Designing a nanobody against the thioesterase THEM4

A phenylalanine on one of the target's helices is the most distinctive residue of this site, which also takes in a second helix, strand residues and several charged loops. The target is acyl-coenzyme A thioesterase THEM4 from Desulfatibacillum, possibly just one domain of it, and the binder is a nanobody. All structures here are models, so read every effect on binding as a prediction rather than a measurement.

Target sequence: MEETQRIPLPNLEGYNCFACGSANPIGLHMHFFLEGDKVVSDLVLDQNLAGWENLVHGGIISTLMDEIVGWTVITLKRKFFVTRSLNIRYLRPIPVGSKVRVQGKFRSESENGRATIDALLLGPDGRKSATGKAEVAFLSEKRIKEIPQSHQKDMNWLFEQLEIAFNKSALSE

Starting nanobody: DVQLQESGGGLVQAGGSLRLSCAASGSSSSFPYAGWWRQAPGKEREFVARILLGVNTLLADSVKGRFTISIDSAENTLALQMNRLKPEDTAVYYCFAWANRNYWGQGTQVTVSS

A model of the two together, with the target as the first chain:
């Protein structure tokens, strides 16, 4: 039986992003991997993330979905983008303390620079707890120049780190 | 189990062209990440080109403008078009693909004579 392998994706060290930033003291500190054609993140959703009745807040679920969509685009397209929409279906509650998996899969890209990404949240029992469908828009070169220079540098650095990670995985035989 | 097989290598004079192909056996799905690496005698294997989701390409600086990576949809194969070949392009060229793990082909020899 062959083991499933995964490529660890680079962390955004020193970032204050609520979802993936290492510097945010109240953040989720998500870590990401490429498994097959999916970007995945596994984490425990502790009691500080509660909504009603010791269940994980729906807004946290939405945060997980939004972040996995973004990392799917970053990892497989290496482009600047904005999320245009994210539609979420909440299927099963998640108790605090649960270990969950969120995963993203790139679906399609249109000629007008729009793309569709599917997201899926698996609960502690391995069942679907939430699903998401996102549309993103890729930024033109003109629009990229209008975002802050520090953001442009950070994203270009991340694209370079992704190439290093993929090359390292190829050579690790 | 997936196996990759390269073809299209050979001997060519400097300035000439070759087209390498890579076919996968034992697989029904596409690979989100695939590419070409090469290894010259006495040197470490080096990156040549890769393609993401069949469309997003990157080539090594040493081959930019001369090589093109693509998916041949008619043959469902990974291709490397090599133009304006130089003696320093002489190497064994390996097809690489990633899915649930890394897969490598056995390699095909490309020799560019001056």

Numbering is sequential along each chain, with no antibody scheme. Each design makes one mutation in the nanobody and is compared with the baseline, the best design so far.

What does R50Q do in CDR2? It is predicted to be severely damaging. The binder's Arg50 forms a salt bridge with the target's Glu163, despite lying near the like-charged Arg78. Glutamine is shorter and neutral, so it cannot supply that ion pair, and no reliable binding pose emerges. The bridge may be worth more than the nearby repulsion costs.

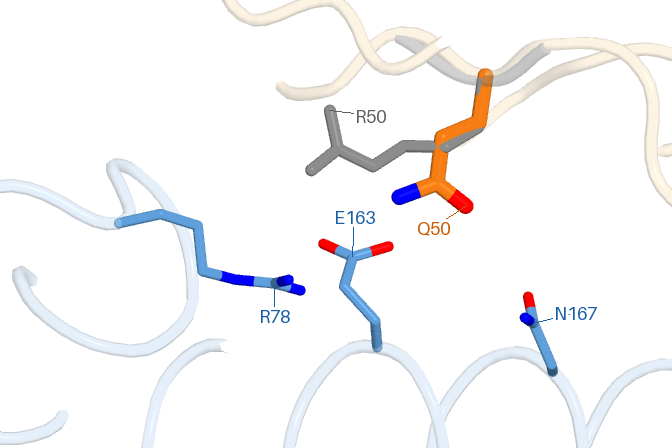
R50Q overlaid on the baseline pose, with the old side chain gray, the new one orange and target residues Arg78, Glu163 and Asn167 blue. These views use one predicted model apiece and draw its polar contacts as dashes; the text counts only contacts that most of the models share.

How does R50F fare at the same position? The calculation strongly disfavors it and finds no convincing placement for the nanobody. A nonpolar ring has no charge to offer the target's Glu163 and is probably a poor neighbor for Arg78.

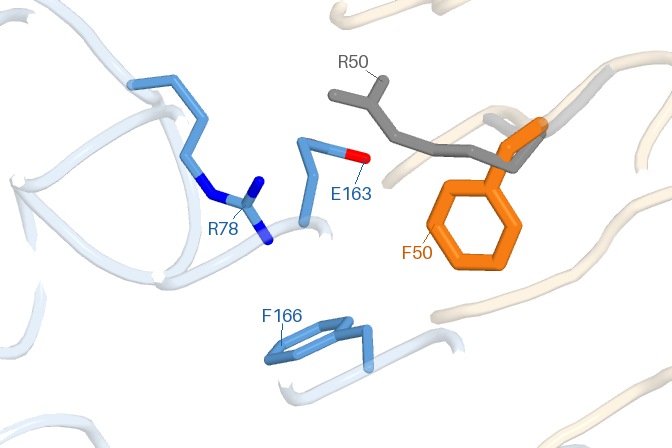
R50F overlaid on the baseline pose, near target Arg78, Glu163 and Phe166.

What follows from R101V in CDR3? This mutation is predicted to be highly damaging. The binder's Arg101 lies against Glu2 and Gln5 in the target's N-terminal loop and pairs its charge with Glu2. Short, branched valine has neither the reach nor the charge, which may explain why the modeled complex becomes uncertain.

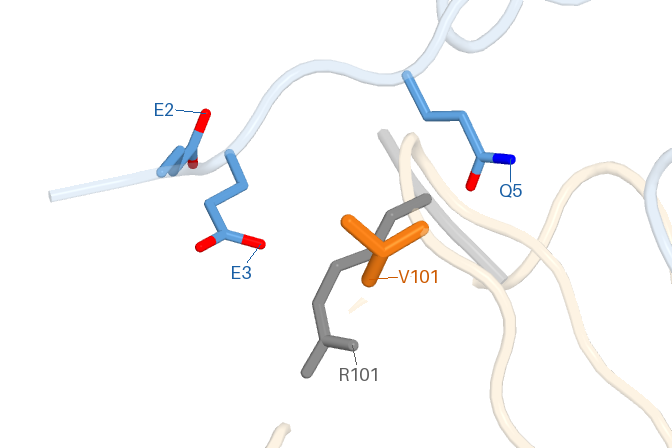
R101V with target Glu2, Glu3 and Gln5.

And R50K, which puts lysine in CDR2? It is heavily disfavored by the calculation, again without a dependable pose. Lysine keeps the positive charge, so charge alone appears insufficient. Arginine's longer reach and flat guanidinium group, which can donate several hydrogen bonds, may be what suits the target's Glu163.

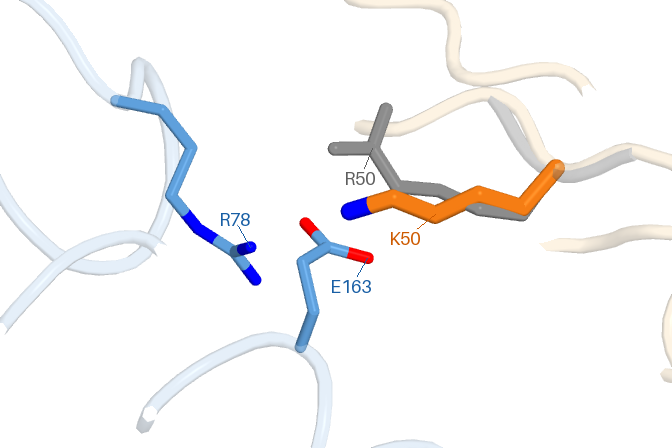
R50K overlaid on the baseline pose, near target Arg78 and Glu163.

What is the effect of N100L in CDR3? The prediction is that it is very damaging. The binder's Asn100 makes a backbone-to-backbone hydrogen bond with the target's Gln5. Leucine could in principle do the same, so the contacts do not explain why no trustworthy pose remains. A small polar residue may better support the loop's shape.

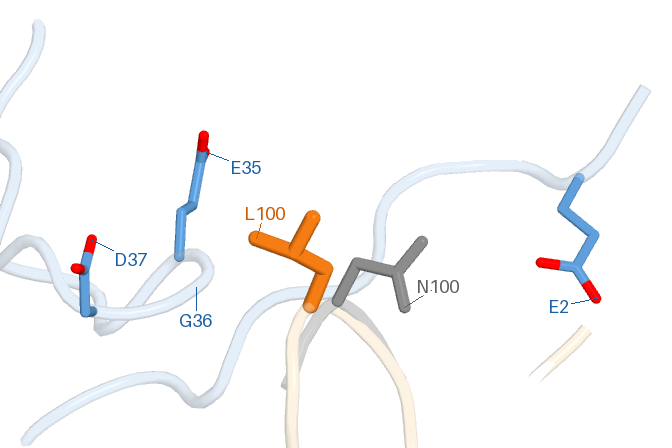
N100L overlaid on the baseline pose, near target Glu2, Glu35, Gly36 and Asp37.

How does W98E change matters in CDR3? The calculation disfavors it by a wide margin. The binder's Trp98 spreads its rings over the target's Gln5, Arg6, Ile7 and Leu34. Glutamate removes that broad surface and would put a charge beside two hydrophobic side chains, a plausible reason why the nanobody has no well-defined placement.

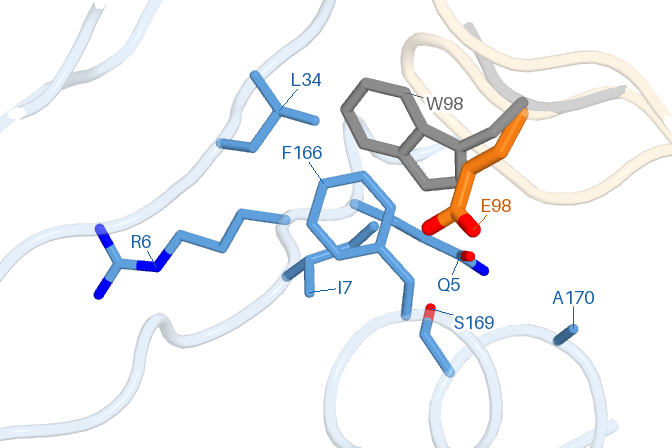
W98E overlaid on the baseline pose, with target residues including Gln5, Arg6, Ile7 and Leu34.

What comes of L52R in CDR2? It is predicted to be seriously damaging. The binder's Leu52 nestles against the target's Arg78 and Phe166. Arginine would replace a compact hydrophobic group with a long, positive one next to Arg78, and the model yields no credible pose.

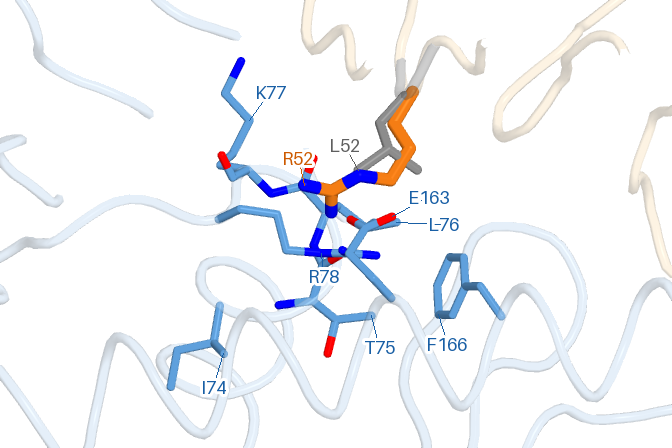
L52R overlaid on the baseline pose, with target residues including Leu76, Arg78, Glu163 and Phe166.

Where does N100P leave the design? It is sharply disfavored, and the binding pose is unresolved. Proline has no backbone NH and restricts the chain's angles, so it may disrupt the main-chain pairing between the binder's Asn100 and the target's Gln5.

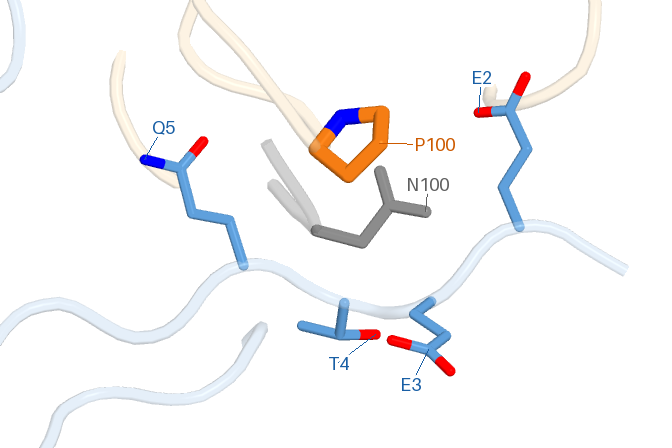
N100P with target Glu2, Glu3, Thr4 and Gln5.

What does P32V do in CDR1? It is predicted to be highly advantageous and joins the baseline. The binder's Pro32 rests on the target's Asp37, whereas valine only grazes Asp37 and Leu76. Elsewhere, the binder's Tyr33 gains a hydrogen bond to the backbone of the target's Phe166, while the binder's Ala99 loses its backbone bond with the target's Gly36. Valine's own contacts hardly account for the gain, but removing proline's constraint may let the loop settle better.

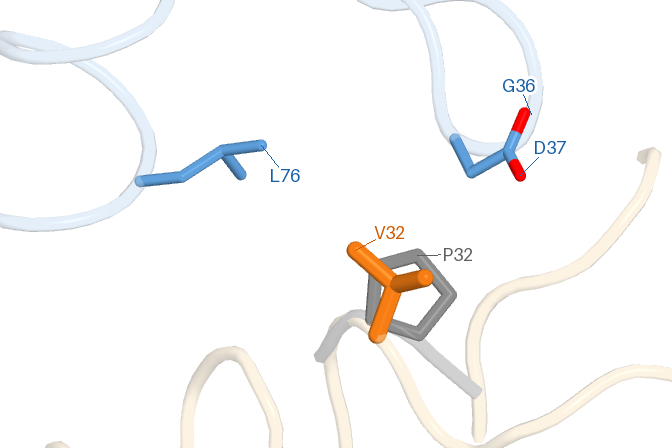
P32V with target Gly36, Asp37 and Leu76.

How does V55W perform in CDR2? The calculation strongly disfavors it. The binder's Val55 just brushes the target's Lys77, and tryptophan makes fuller contact with that lysine. The contacts leave the decline unexplained, but they show that touching more of the target need not improve a design.

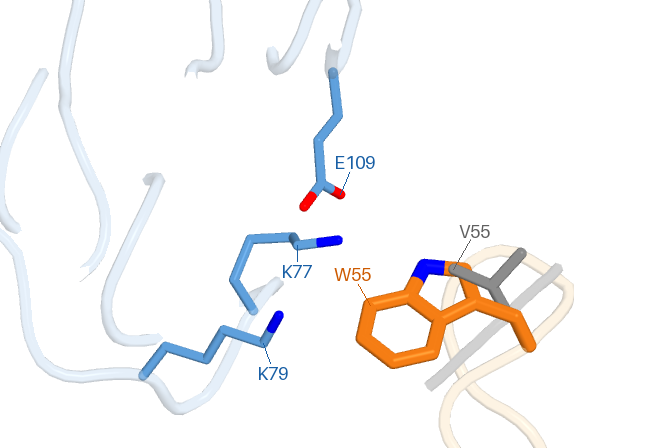
V55W with target Lys77, Lys79 and Glu109.

What about W98Y in CDR3? It is favored by the calculation and is carried forward. In the baseline, Trp98 covers the target's Gln5, Arg6, Ile7 and Leu34 and hydrogen-bonds to the backbone of Gly36. Tyrosine lies against Ile7, Leu34 and Gly36 and bonds to the backbones of Gln5, Leu34 and Gly36. The binder's Asn102 also gains a hydrogen bond to Gln5, although its Trp37 loses packing with the target's Asn167 and Leu171, and its Leu53 with Lys77. A ring tipped with a hydroxyl seems well matched to this mix of hydrophobic side chains and available backbone.

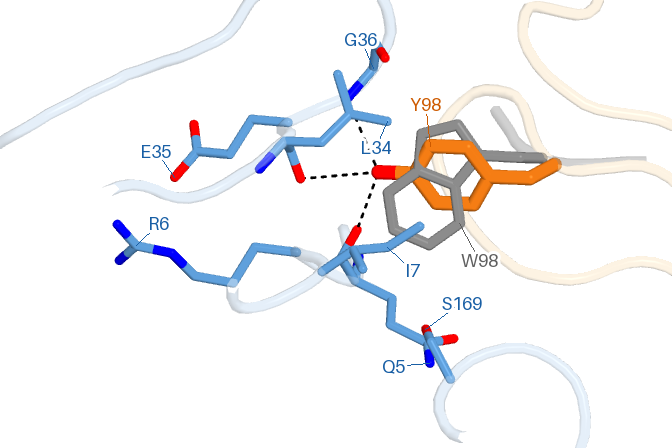
W98Y with target residues including Gln5, Ile7, Leu34 and Gly36.

What happens with N100D? It is predicted to be tolerated, with no clear gain, so the baseline keeps Asn100. Aspartate preserves the backbone bond with the target's Gln5. The binder's Trp37 regains packing with the target's Asn167 and Leu171, while its Trp104 leaves Leu171. Aspartate closely resembles asparagine in shape, unlike leucine and proline, suggesting that small size and polarity matter more here than charge.

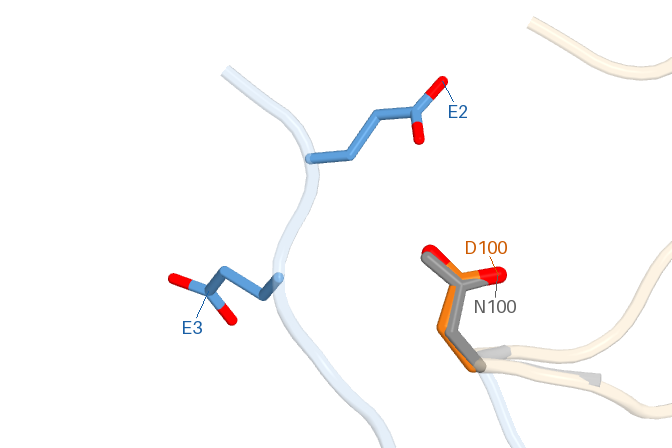
N100D with target Glu2 and Glu3.

How does R101P fare in CDR3? The prediction marks it as severely damaging. In this baseline, Arg101 only skims the target's Glu2, Glu3 and Gln5. Proline presses against Gln5, but the neighboring Asn100 loses its backbone bond to that residue, and the binder's Trp37 and Trp104 shift their contacts as they do with N100D. Given the valine result too, this position may need a flexible backbone and a long polar side chain, even without a salt bridge.

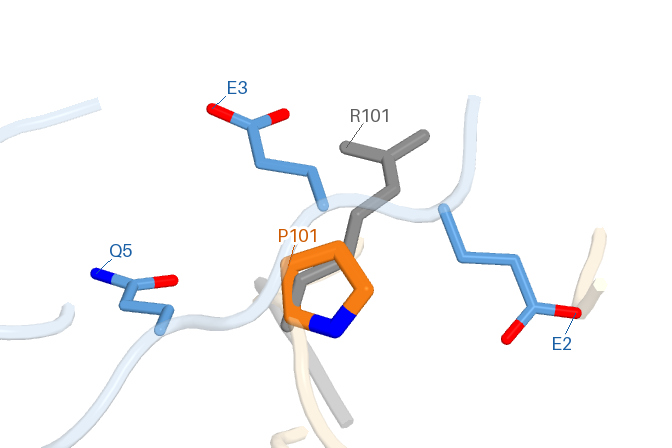
R101P with target Glu2, Glu3 and Gln5.

What does R50Y bring to CDR2? It is strongly disfavored by the calculation. Tyrosine hydrogen-bonds to the target's Arg78, meets Phe166 and removes the local charge repulsion, but gives up the Glu163 salt bridge. The binder's Leu58 also loses contact with Glu163, and its Tyr98 loses the bond to the target's Leu34. Together with glutamine, phenylalanine and lysine, this points to a specific preference for arginine.

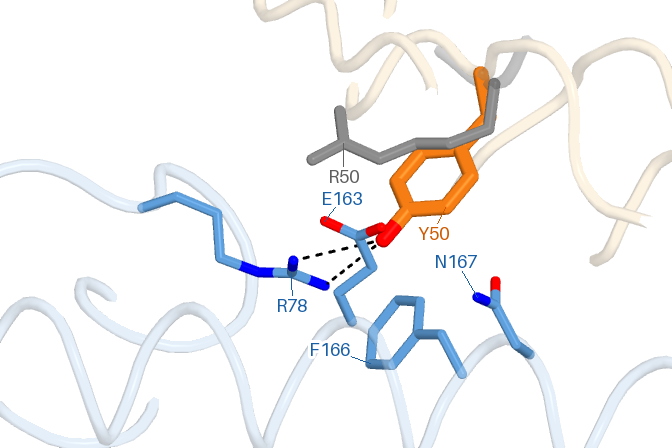
R50Y with target Arg78, Glu163, Phe166 and Asn167.

What is the result of Y98S in CDR3? It is predicted to be very damaging, and the model cannot place the nanobody with any certainty. Serine keeps a hydroxyl but is probably too short to reproduce Tyr98's bonds to the target backbone, and it has no ring to cover Ile7 and Leu34. Only aromatic residues have served here.

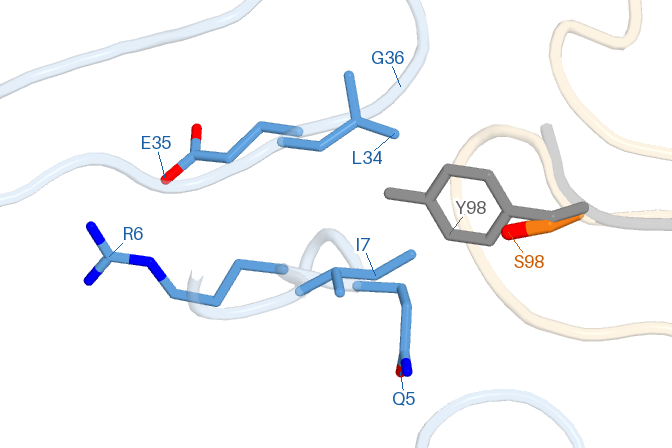
Y98S with target residues including Gln5, Ile7, Leu34 and Gly36.

How does Y33I work out in CDR1? It is predicted to be advantageous and enters the baseline. The binder's Tyr33 sits against the target's Phe166, with its earlier hydrogen bond no longer evident, and isoleucine keeps that packing. The contacts do not reveal the reason for the gain, though a compact hydrophobic side chain may fit the phenyl ring more comfortably.

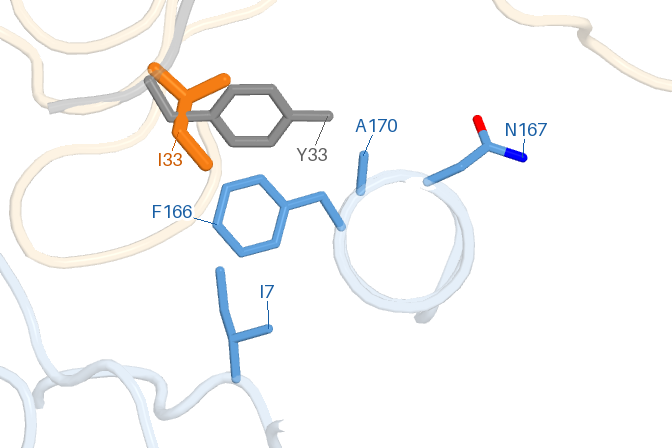
Y33I with target Ile7, Phe166, Asn167 and Ala170.

What does L58Y change in CDR2? The calculation finds it tolerated but about level with the baseline, so Leu58 stays. Leucine touches the target's Glu163, and tyrosine reaches Arg78 as well. The binder's Val32 gains packing with the target's Gly36, and its Trp37 and Phe47 with Asn167. However, Trp37 loses a hydrogen bond to Asn167, and the binder's Arg50 and Leu52 no longer lie close to Arg78. These exchanges appear to cancel out.

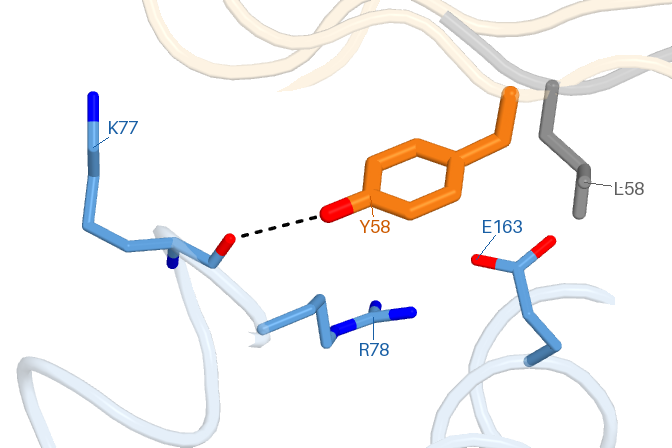
L58Y with target Lys77, Arg78 and Glu163.

What effect does L52F have in CDR2? The calculation disfavors it heavily. Phenylalanine touches the same target residues as Leu52 now does: Leu76, Arg78 and Phe166. Yet the binder's Leu53 loses the target's Phe106, and its Asn56 loses a hydrogen bond to the backbone of Lys77. The larger ring probably displaces the loop, and excess size could also contribute to the arginine result.

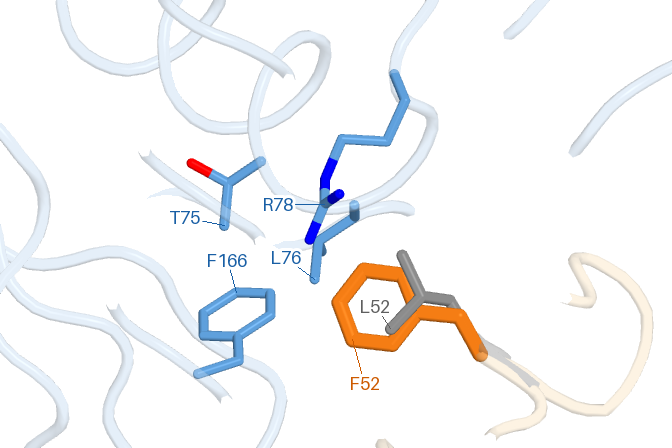
L52F with target Thr75, Leu76, Arg78 and Phe166.

The best design overall combines P32V, Y33I and W98Y. It is strongly favored over the starting nanobody, and its interface is predicted with confidence.

Final nanobody: DVQLQESGGGLVQAGGSLRLSCAASGSSSSFVIAGWWRQAPGKEREFVARILLGVNTLLADSVKGRFTISIDSAENTLALQMNRLKPEDTAVYYCFAYANRNYWGQGTQVTVSS

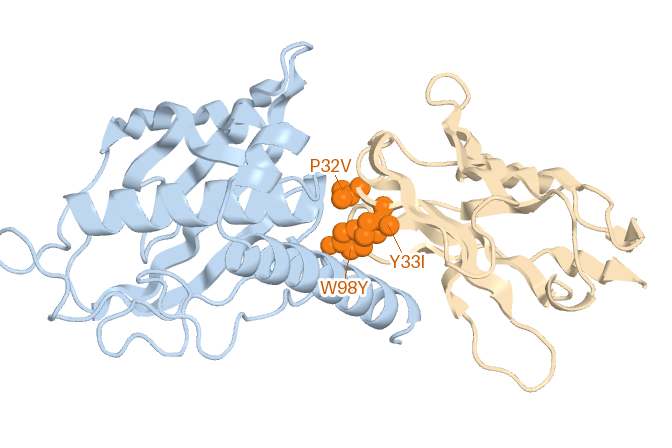
The whole final complex, with the target pale blue, the binder pale orange and the side chains that differ from the start as orange spheres.

For this target, the predictions favor arginine at binder position 50 to pair with the target's Glu163, and moderately sized hydrophobic residues, Ile33 and Leu52, against the target's Phe166. They favor tyrosine at binder position 98, covering the target's Ile7 and Leu34 while bonding to nearby backbone. Position 100 suits asparagine or aspartate, with its main chain paired to the target's Gln5. Arginine is the best residue tried at 101, valine is preferred to proline at 32, and 58 accepts leucine or tyrosine.

The modeled interface also rests on binder residues that are never varied. Leu53 meets the target's Leu76 and Phe106, and Asn56 and Asn102 supply hydrogen bonds. The framework's Trp37, Arg45 and Trp104, with CDR3's Phe96, cover the target helix around Ala170 and Leu171.

The predictions argue against replacing Arg50, even with lysine, adding bulk at 52 or 55, or losing the aromatic ring at 98. They also disfavor leucine or proline at 100 and valine or proline at 101, where CDR3 runs alongside the target's N-terminal loop.